Biochemist: The target is a dinitrogenase iron-molybdenum cofactor biosynthesis domain-containing protein from Pseudomonadota: MRHLRLVESTKVHAMKVKIAFATSDRRAVNQHFGAAESFAVYELGESETRLIEVAEFIETAMDGHEGKLAAKVELLGDCAAVYCNAVGASAIQQLLAKGIQPMRVDEGTLIDELLCSLQRSMANEPPVWLAKHLKKQSVGGRFAEDEEWQE

The starting binder is a 122-residue nanobody: QVQLQESGGGLVQPGGSLRLSCAASGFTSGIKAMYWVRQAPGEGREWVSVIIWYSGSTYYADSVKGRFTIARDNVKNTLYLLMDSLKSDDTAVYYCAANAASPGRLIIRIHWGQGTQVTVSS

Predicted structure:
Amino acid sequence: MRHLRLVESTKVHAMKVKIAFATSDRRAVNQHFGAAESFAVYELGESETRLIEVAEFIETAMDGHEGKLAAKVELLGDCAAVYCNAVGASAIQQLLAKGIQPMRVDEGTLIDELLCSLQRSMANEPPVWLAKHLKKQSVGGRFAEDEEWQE
Amino acid sequence: QVQLQESGGGLVQPGGSLRLSCAASGFTSGIKAMYWVRQAPGEGREWVSVIIWYSGSTYYADSVKGRFTIARDNVKNTLYLLMDSLKSDDTAVYYCAANAASPGRLIIRIHWGQGTQVTVSS
């Protein structure tokens, strides 16, 4: 073995997840998922949060066609969760199929408060969907503490 | 930023066919998805079809399924809409649109072309 720098443990610092918020003002969750004109996407880390993307979507006179919804879901595809004021059954099924947790909150719930709450839970008792995404990111499955990681 | 230019519209009889093109230029590496959207006289915009740029997944409005085909050419950065079995109800200005980011920008905006007129008349 040429060197023993099996730095499998260094991957622990890359524990970050993406969270999307259905928002028109980048402050509060204030949109229904299907009708949302934009989503703010944050990267959530153990000690920091960072707005990484604001994604705009076409809102036409068109009604909630499955294809339009599926495209919106696919464009959020690497997010762990999406926060919105309401979400229909079709959207829920499509989001869950892509591994995105739909989260319903009251209109006006502040994005900063949700991010702070999630960040605190990362160290304590993360919700199941968050724990799943954190496990996917840590370790390359080689020296995982947990066998369900072996893909 | 990305720029979009449609072409291929025209006058056609019912039952006829047309192929629309949308050339993407400028910063095209930020394209995430491309769309066809149409607007008939006196009406709001109607979503027609979308292709997800990286996966190639395609989706259609119910009103055009089986008659229209969205396609792309990744080398030319060109979007197509192949329209068959055209009806008078398909008469509209057809717009190309894209979800696209720019380098160093947080915002993935909707970019619109100028539109191309399709008229189906008998």

Where does it sit?

Structural biologist: The structures and binding effects here are all computed, not measured. Numbering is sequential along each chain, with no antibody scheme. The binder's CDR3 loop runs along the target's L51 to E56 strand and reaches F57 and I58 in the following loop. CDR2 and the nearby framework face a target helix bearing G67, A70, A71 and E74, while CDR1 meets its L75.

Biochemist: What does Y54R do in the binder's CDR2?

Structural biologist: Predicted affinity rises, and the swap is kept. Neither tyrosine nor arginine touches the target consistently, so the contacts don't explain the gain.

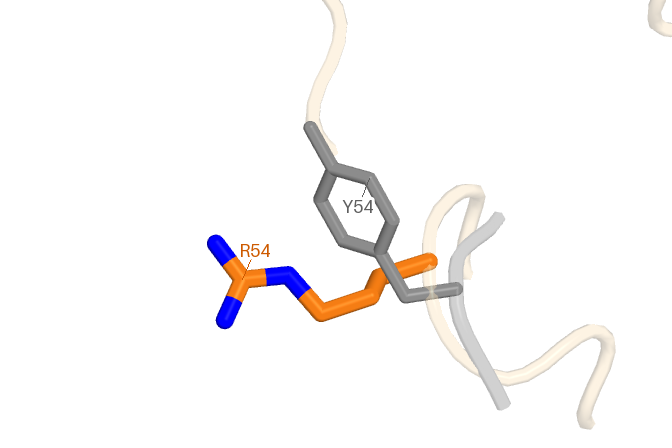
Y54R, with the old side chain gray and the new one orange; target residues, blue in close-ups, are too distant to appear here. Throughout, dashed lines are the polar contacts of just the one model drawn; a bond that most other predictions lack is treated as absent in the text.

Biochemist: Each variant builds on the best design so far and is compared with it. How does I110Y fare in CDR3?

Structural biologist: The predicted effect is strongly negative. Isoleucine lies against target E56, F57 and I58 and makes a backbone hydrogen bond to E56. Tyrosine still reaches F57 and I58 but loses both links to E56, suggesting that the ring fits poorly.

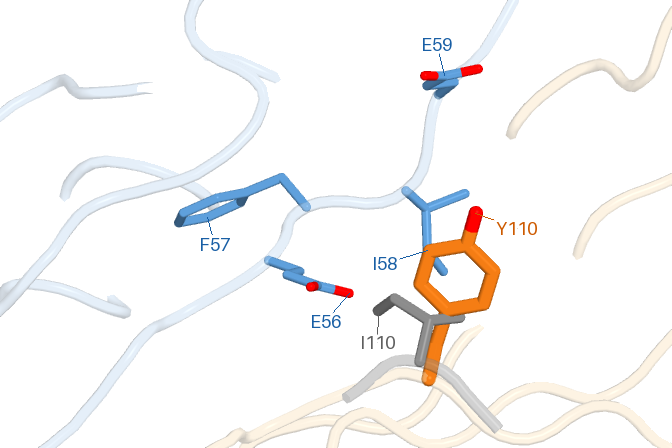
I110Y with target E56, F57, I58 and E59.

Biochemist: And Y59H, facing the helix?

Structural biologist: It is inferior by the score. Histidine covers target G67, A70 and A71 as tyrosine does, but loses the hydrogen bond to E74, probably for lack of reach. Binder I110 also loses its backbone bond to the target.

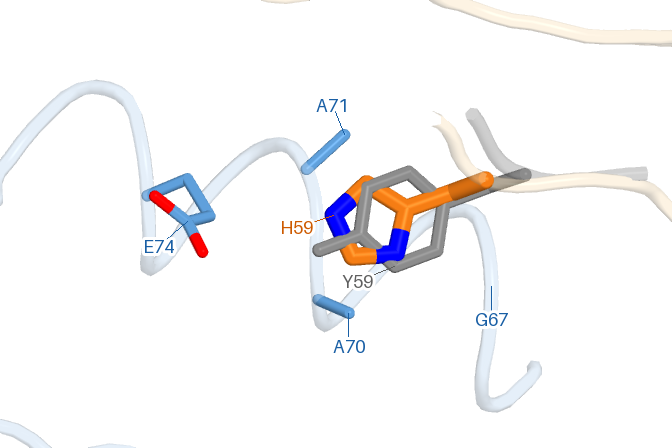
Y59H beside target G67, A70, A71 and E74.

Biochemist: What about reversing a CDR3 charge with R109D?

Structural biologist: Predicted affinity falls. Arginine forms a salt bridge with target E56, whereas aspartate puts a like charge beside it, so repulsion is a plausible cause. Binder I107 and I110 also lose touch with target R26 and F57, respectively.

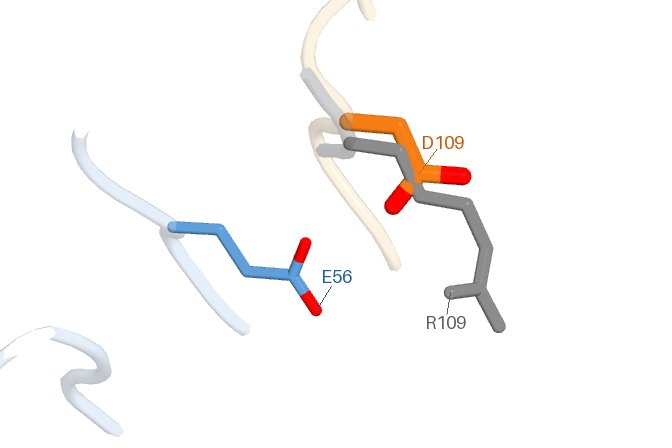
R109D with target E56.

Biochemist: How does a larger ring do, with Y59W?

Structural biologist: The predicted effect is negative. Tryptophan keeps target G67 and A70 but gives up A71 and the hydrogen bond to E74. Binder S55 and S57 lose their bonds to that glutamate too, so the bulk may disturb the whole polar cluster.

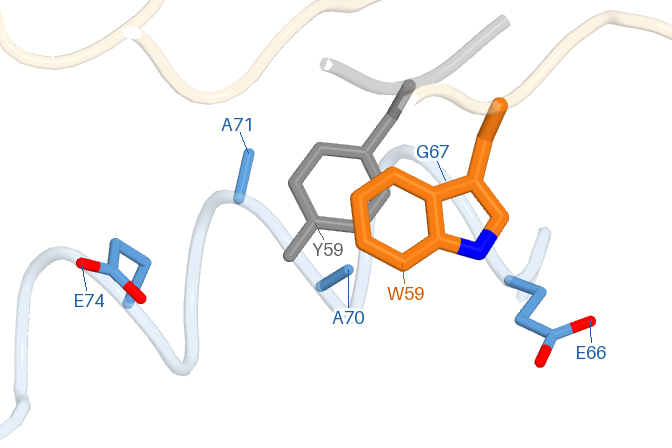
Y59W beside target E66, G67, A70, A71 and E74.

Biochemist: And a smaller side chain, with Y59V?

Structural biologist: Predicted affinity falls sharply. Like tryptophan, valine retains target G67 and A70 and loses A71, and the same bonds to E74 vanish. The heavier penalty may reflect the missing aromatic face, which can lie flat over a helix's glycine and alanines.

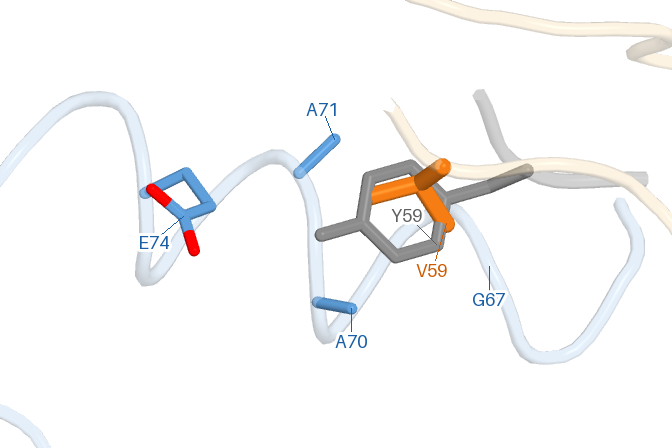
Y59V with target G67, A70, A71 and E74.

Biochemist: What happens with I110E?

Structural biologist: It is far inferior by the score. Glutamate abandons target E56, F57 and I58 and only grazes E59. Binder L106 loses its backbone bond to target V54, and binder A33 leaves target L75. A carboxylate presumably suits neither the hydrophobic patch nor its acidic neighbours.

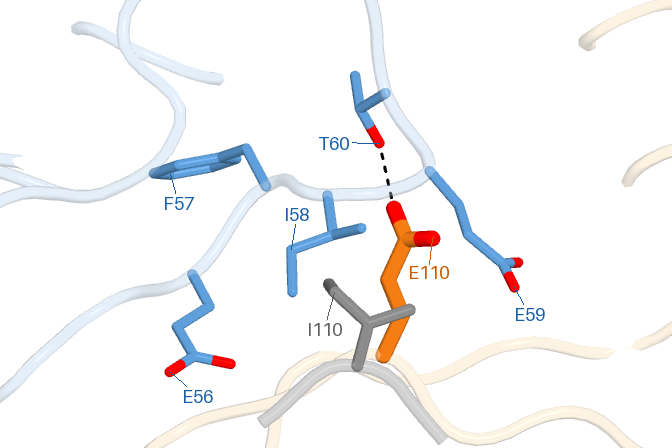
I110E alongside target E56 through T60.

Biochemist: What about L106D, earlier in CDR3?

Structural biologist: Predicted affinity falls. Leucine rests against target L51 and I52 and pairs its backbone with V54. Aspartate trades all that for a salt bridge to target R50. Binder K32 gains contacts with target E53 and L75, but binder I108 loses its backbone bond to E56. The gains apparently cannot replace the hydrophobic contact and strand pairing.

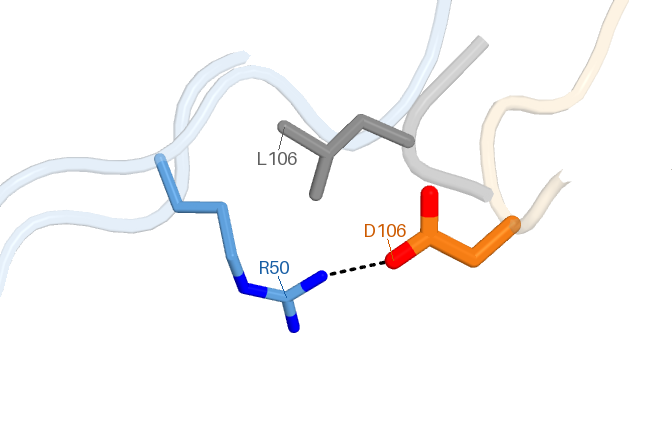
L106D with target R50, the old binder superimposed on the new pose.

Biochemist: And K32R, in CDR1?

Structural biologist: The predicted effect is positive, so R32 joins R54 in the best design so far. Lysine and arginine both form a salt bridge with target E53. Arginine's broad guanidinium group may offer better geometry, though the contacts show no difference.

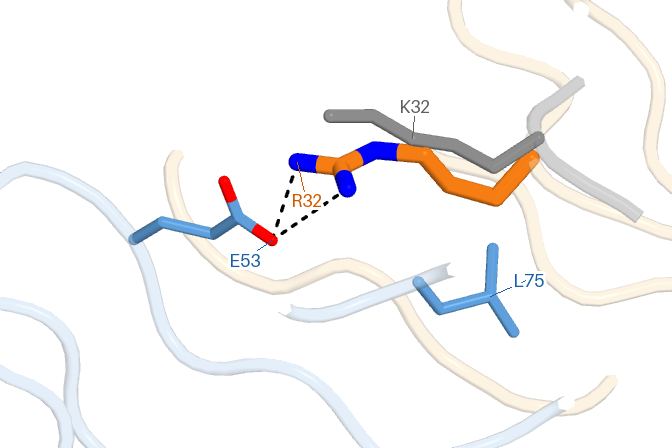
K32R with target E53 and L75.

Biochemist: What does Y35I do nearby?

Structural biologist: Predicted affinity falls steeply. Either side chain touches target I58, but with the swap binder I110 loses its backbone bond to target E56. Tyrosine may help position CDR3, although the contacts only partly explain so large a drop.

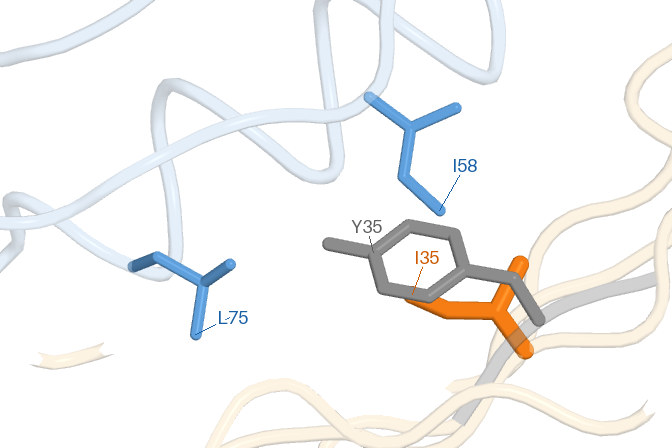
Y35I beside target I58 and L75.

Biochemist: How about I110V, one carbon shorter?

Structural biologist: That variant is inferior by the score. Valine still meets target E56, F57 and I58, but the backbone bond to E56 disappears. Perhaps the smaller side chain seats the loop differently.

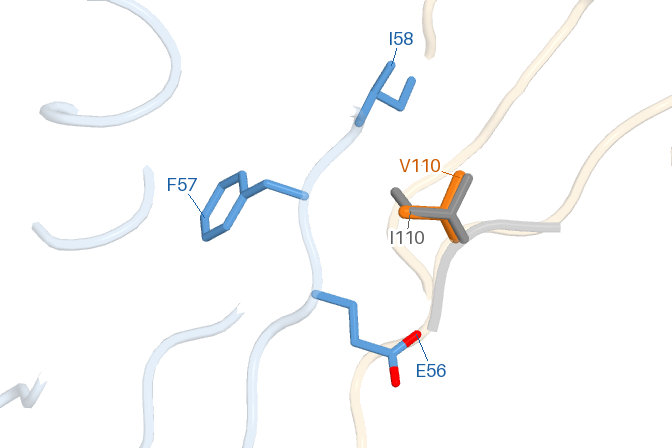
I110V with target E56, F57 and I58.

Biochemist: And a positive charge there, I110R?

Structural biologist: The predicted effect is very negative. Arginine touches the same target residues as isoleucine, without the backbone bond to E56. Binder L106 also loses its pairing with target V54, suggesting that this long, charged side chain unsettles CDR3 along the strand.

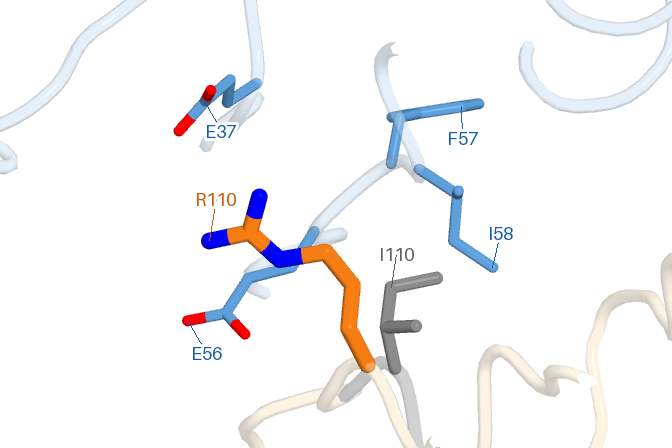
I110R among target E37, E56, F57 and I58.

Biochemist: Back in CDR1, what comes of R32Y?

Structural biologist: Predicted affinity falls. The salt bridge to target E53 goes, and tyrosine merely brushes E53 and L75. CDR2 sheds some helix contact, and binder I110 loses its backbone bond. A neutral ring seems a poor substitute for the charge.

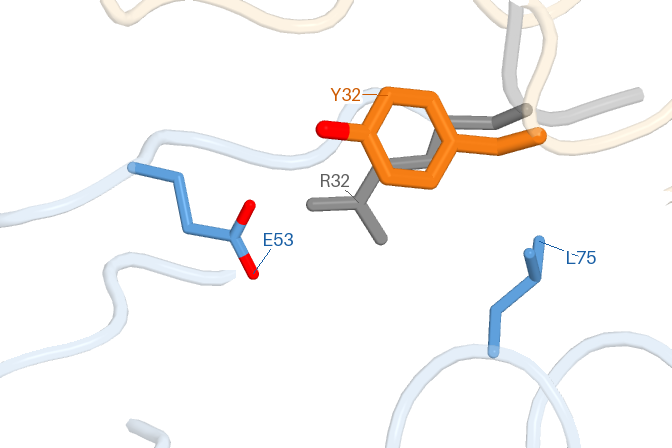
R32Y with target E53 and L75.

Biochemist: How does isoleucine's isomer fare in I110L?

Structural biologist: It is markedly inferior by the score. Leucine preserves the backbone bond and the contacts with target E56 and I58, but misses F57. Binder I108 loses its own backbone bond to E56, and binder R109 comes near the like charge of target R26. Since valine costs less, branching at the beta carbon probably matters here.

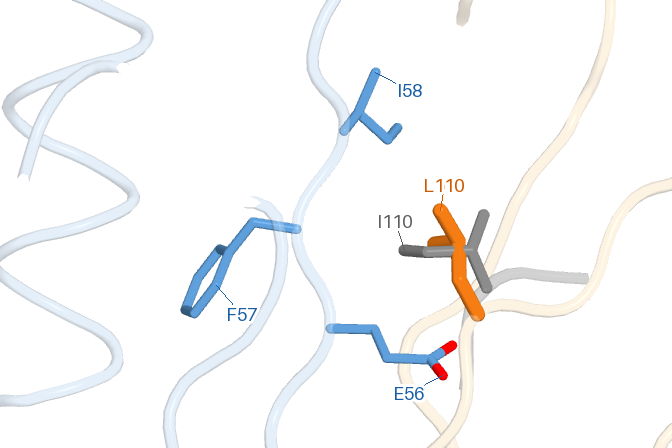
I110L beside target E56, F57 and I58.

Biochemist: What about R109A?

Structural biologist: Predicted affinity rises, and the swap is carried forward. Alanine gives up the salt bridge and hardly reaches target E56, while binder I107 now settles against that residue. The bridge may not have repaid the cost of immobilizing and desolvating arginine. Alanine would avoid that cost without aspartate's repulsion.

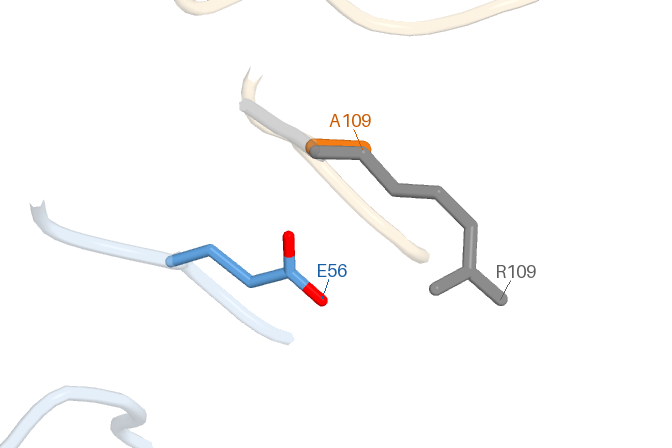
R109A with target E56.

Biochemist: And R32N?

Structural biologist: The predicted effect is negative. Asparagine loses the salt bridge to target E53 and makes only glancing contact with L75. Together with the tyrosine result, this suggests that positive charge is useful here.

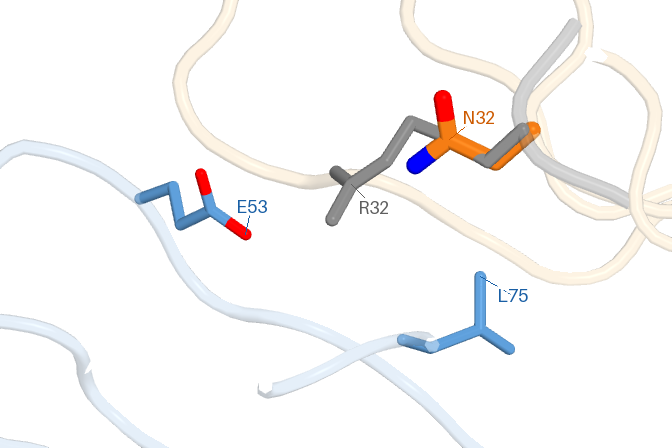
R32N beside target E53 and L75.

Biochemist: What does I108R do in CDR3?

Structural biologist: Predicted affinity falls a long way. Isoleucine leans on target E53, whereas arginine forms a salt bridge with it, and both keep the backbone bonds to V54 and E56. Those contacts don't explain the loss, though arginine might compete with binder R32 for the same glutamate.

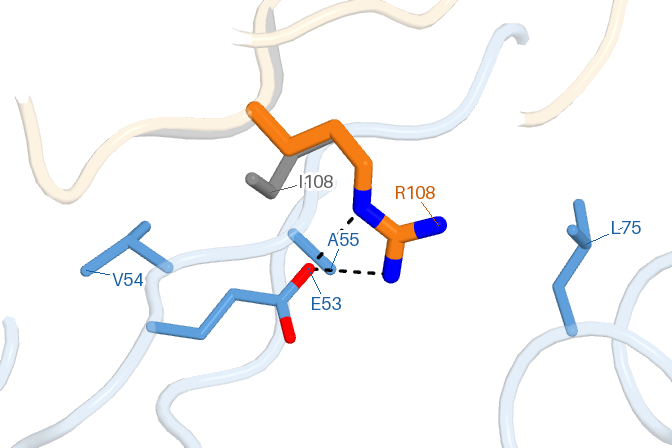
I108R with target E53, V54, A55 and L75.

Biochemist: Which design comes out best overall?

Structural biologist: The one carrying K32R/Y54R/R109A, which is far superior to the start by the score and has a confidently predicted interface: QVQLQESGGGLVQPGGSLRLSCAASGFTSGIRAMYWVRQAPGEGREWVSVIIWRSGSTYYADSVKGRFTIARDNVKNTLYLLMDSLKSDDTAVYYCAANAASPGRLIIAIHWGQGTQVTVSS

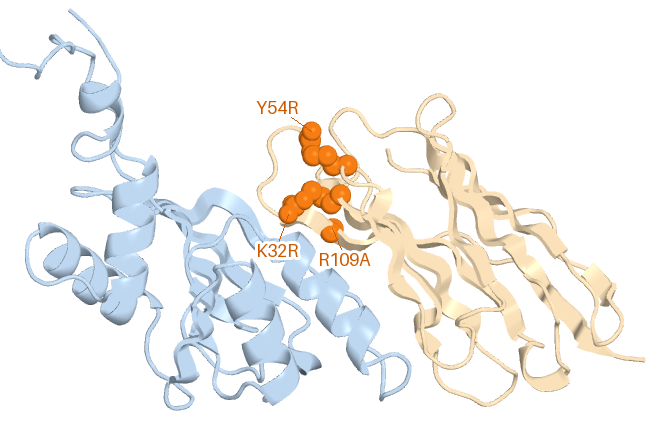
The whole final complex, target pale blue and binder pale orange, with the K32R/Y54R/R109A side chains as orange spheres.

Biochemist: So what does this target want from a binder?

Structural biologist: The predictions favor a CDR3 that pairs its backbone with target V54 and E56 and carries hydrophobic side chains at binder positions 106, 108 and 110. Isoleucine beats every alternative tried at 110, even leucine. They also favor tyrosine at binder position 35, against target I58, and at 59, where it covers the helix and joins binder S55 and S57 in bonding to target E74.

Charge preferences are local. On the binder, arginine is favored at 32, opposite target E53, and at 54 for no evident reason, while alanine does best of those tried at 109. The predictions argue against acids at 106, 109 or 110, against arginine at 108 or 110, and against trading a hydrophobic contact along the strand for a salt bridge.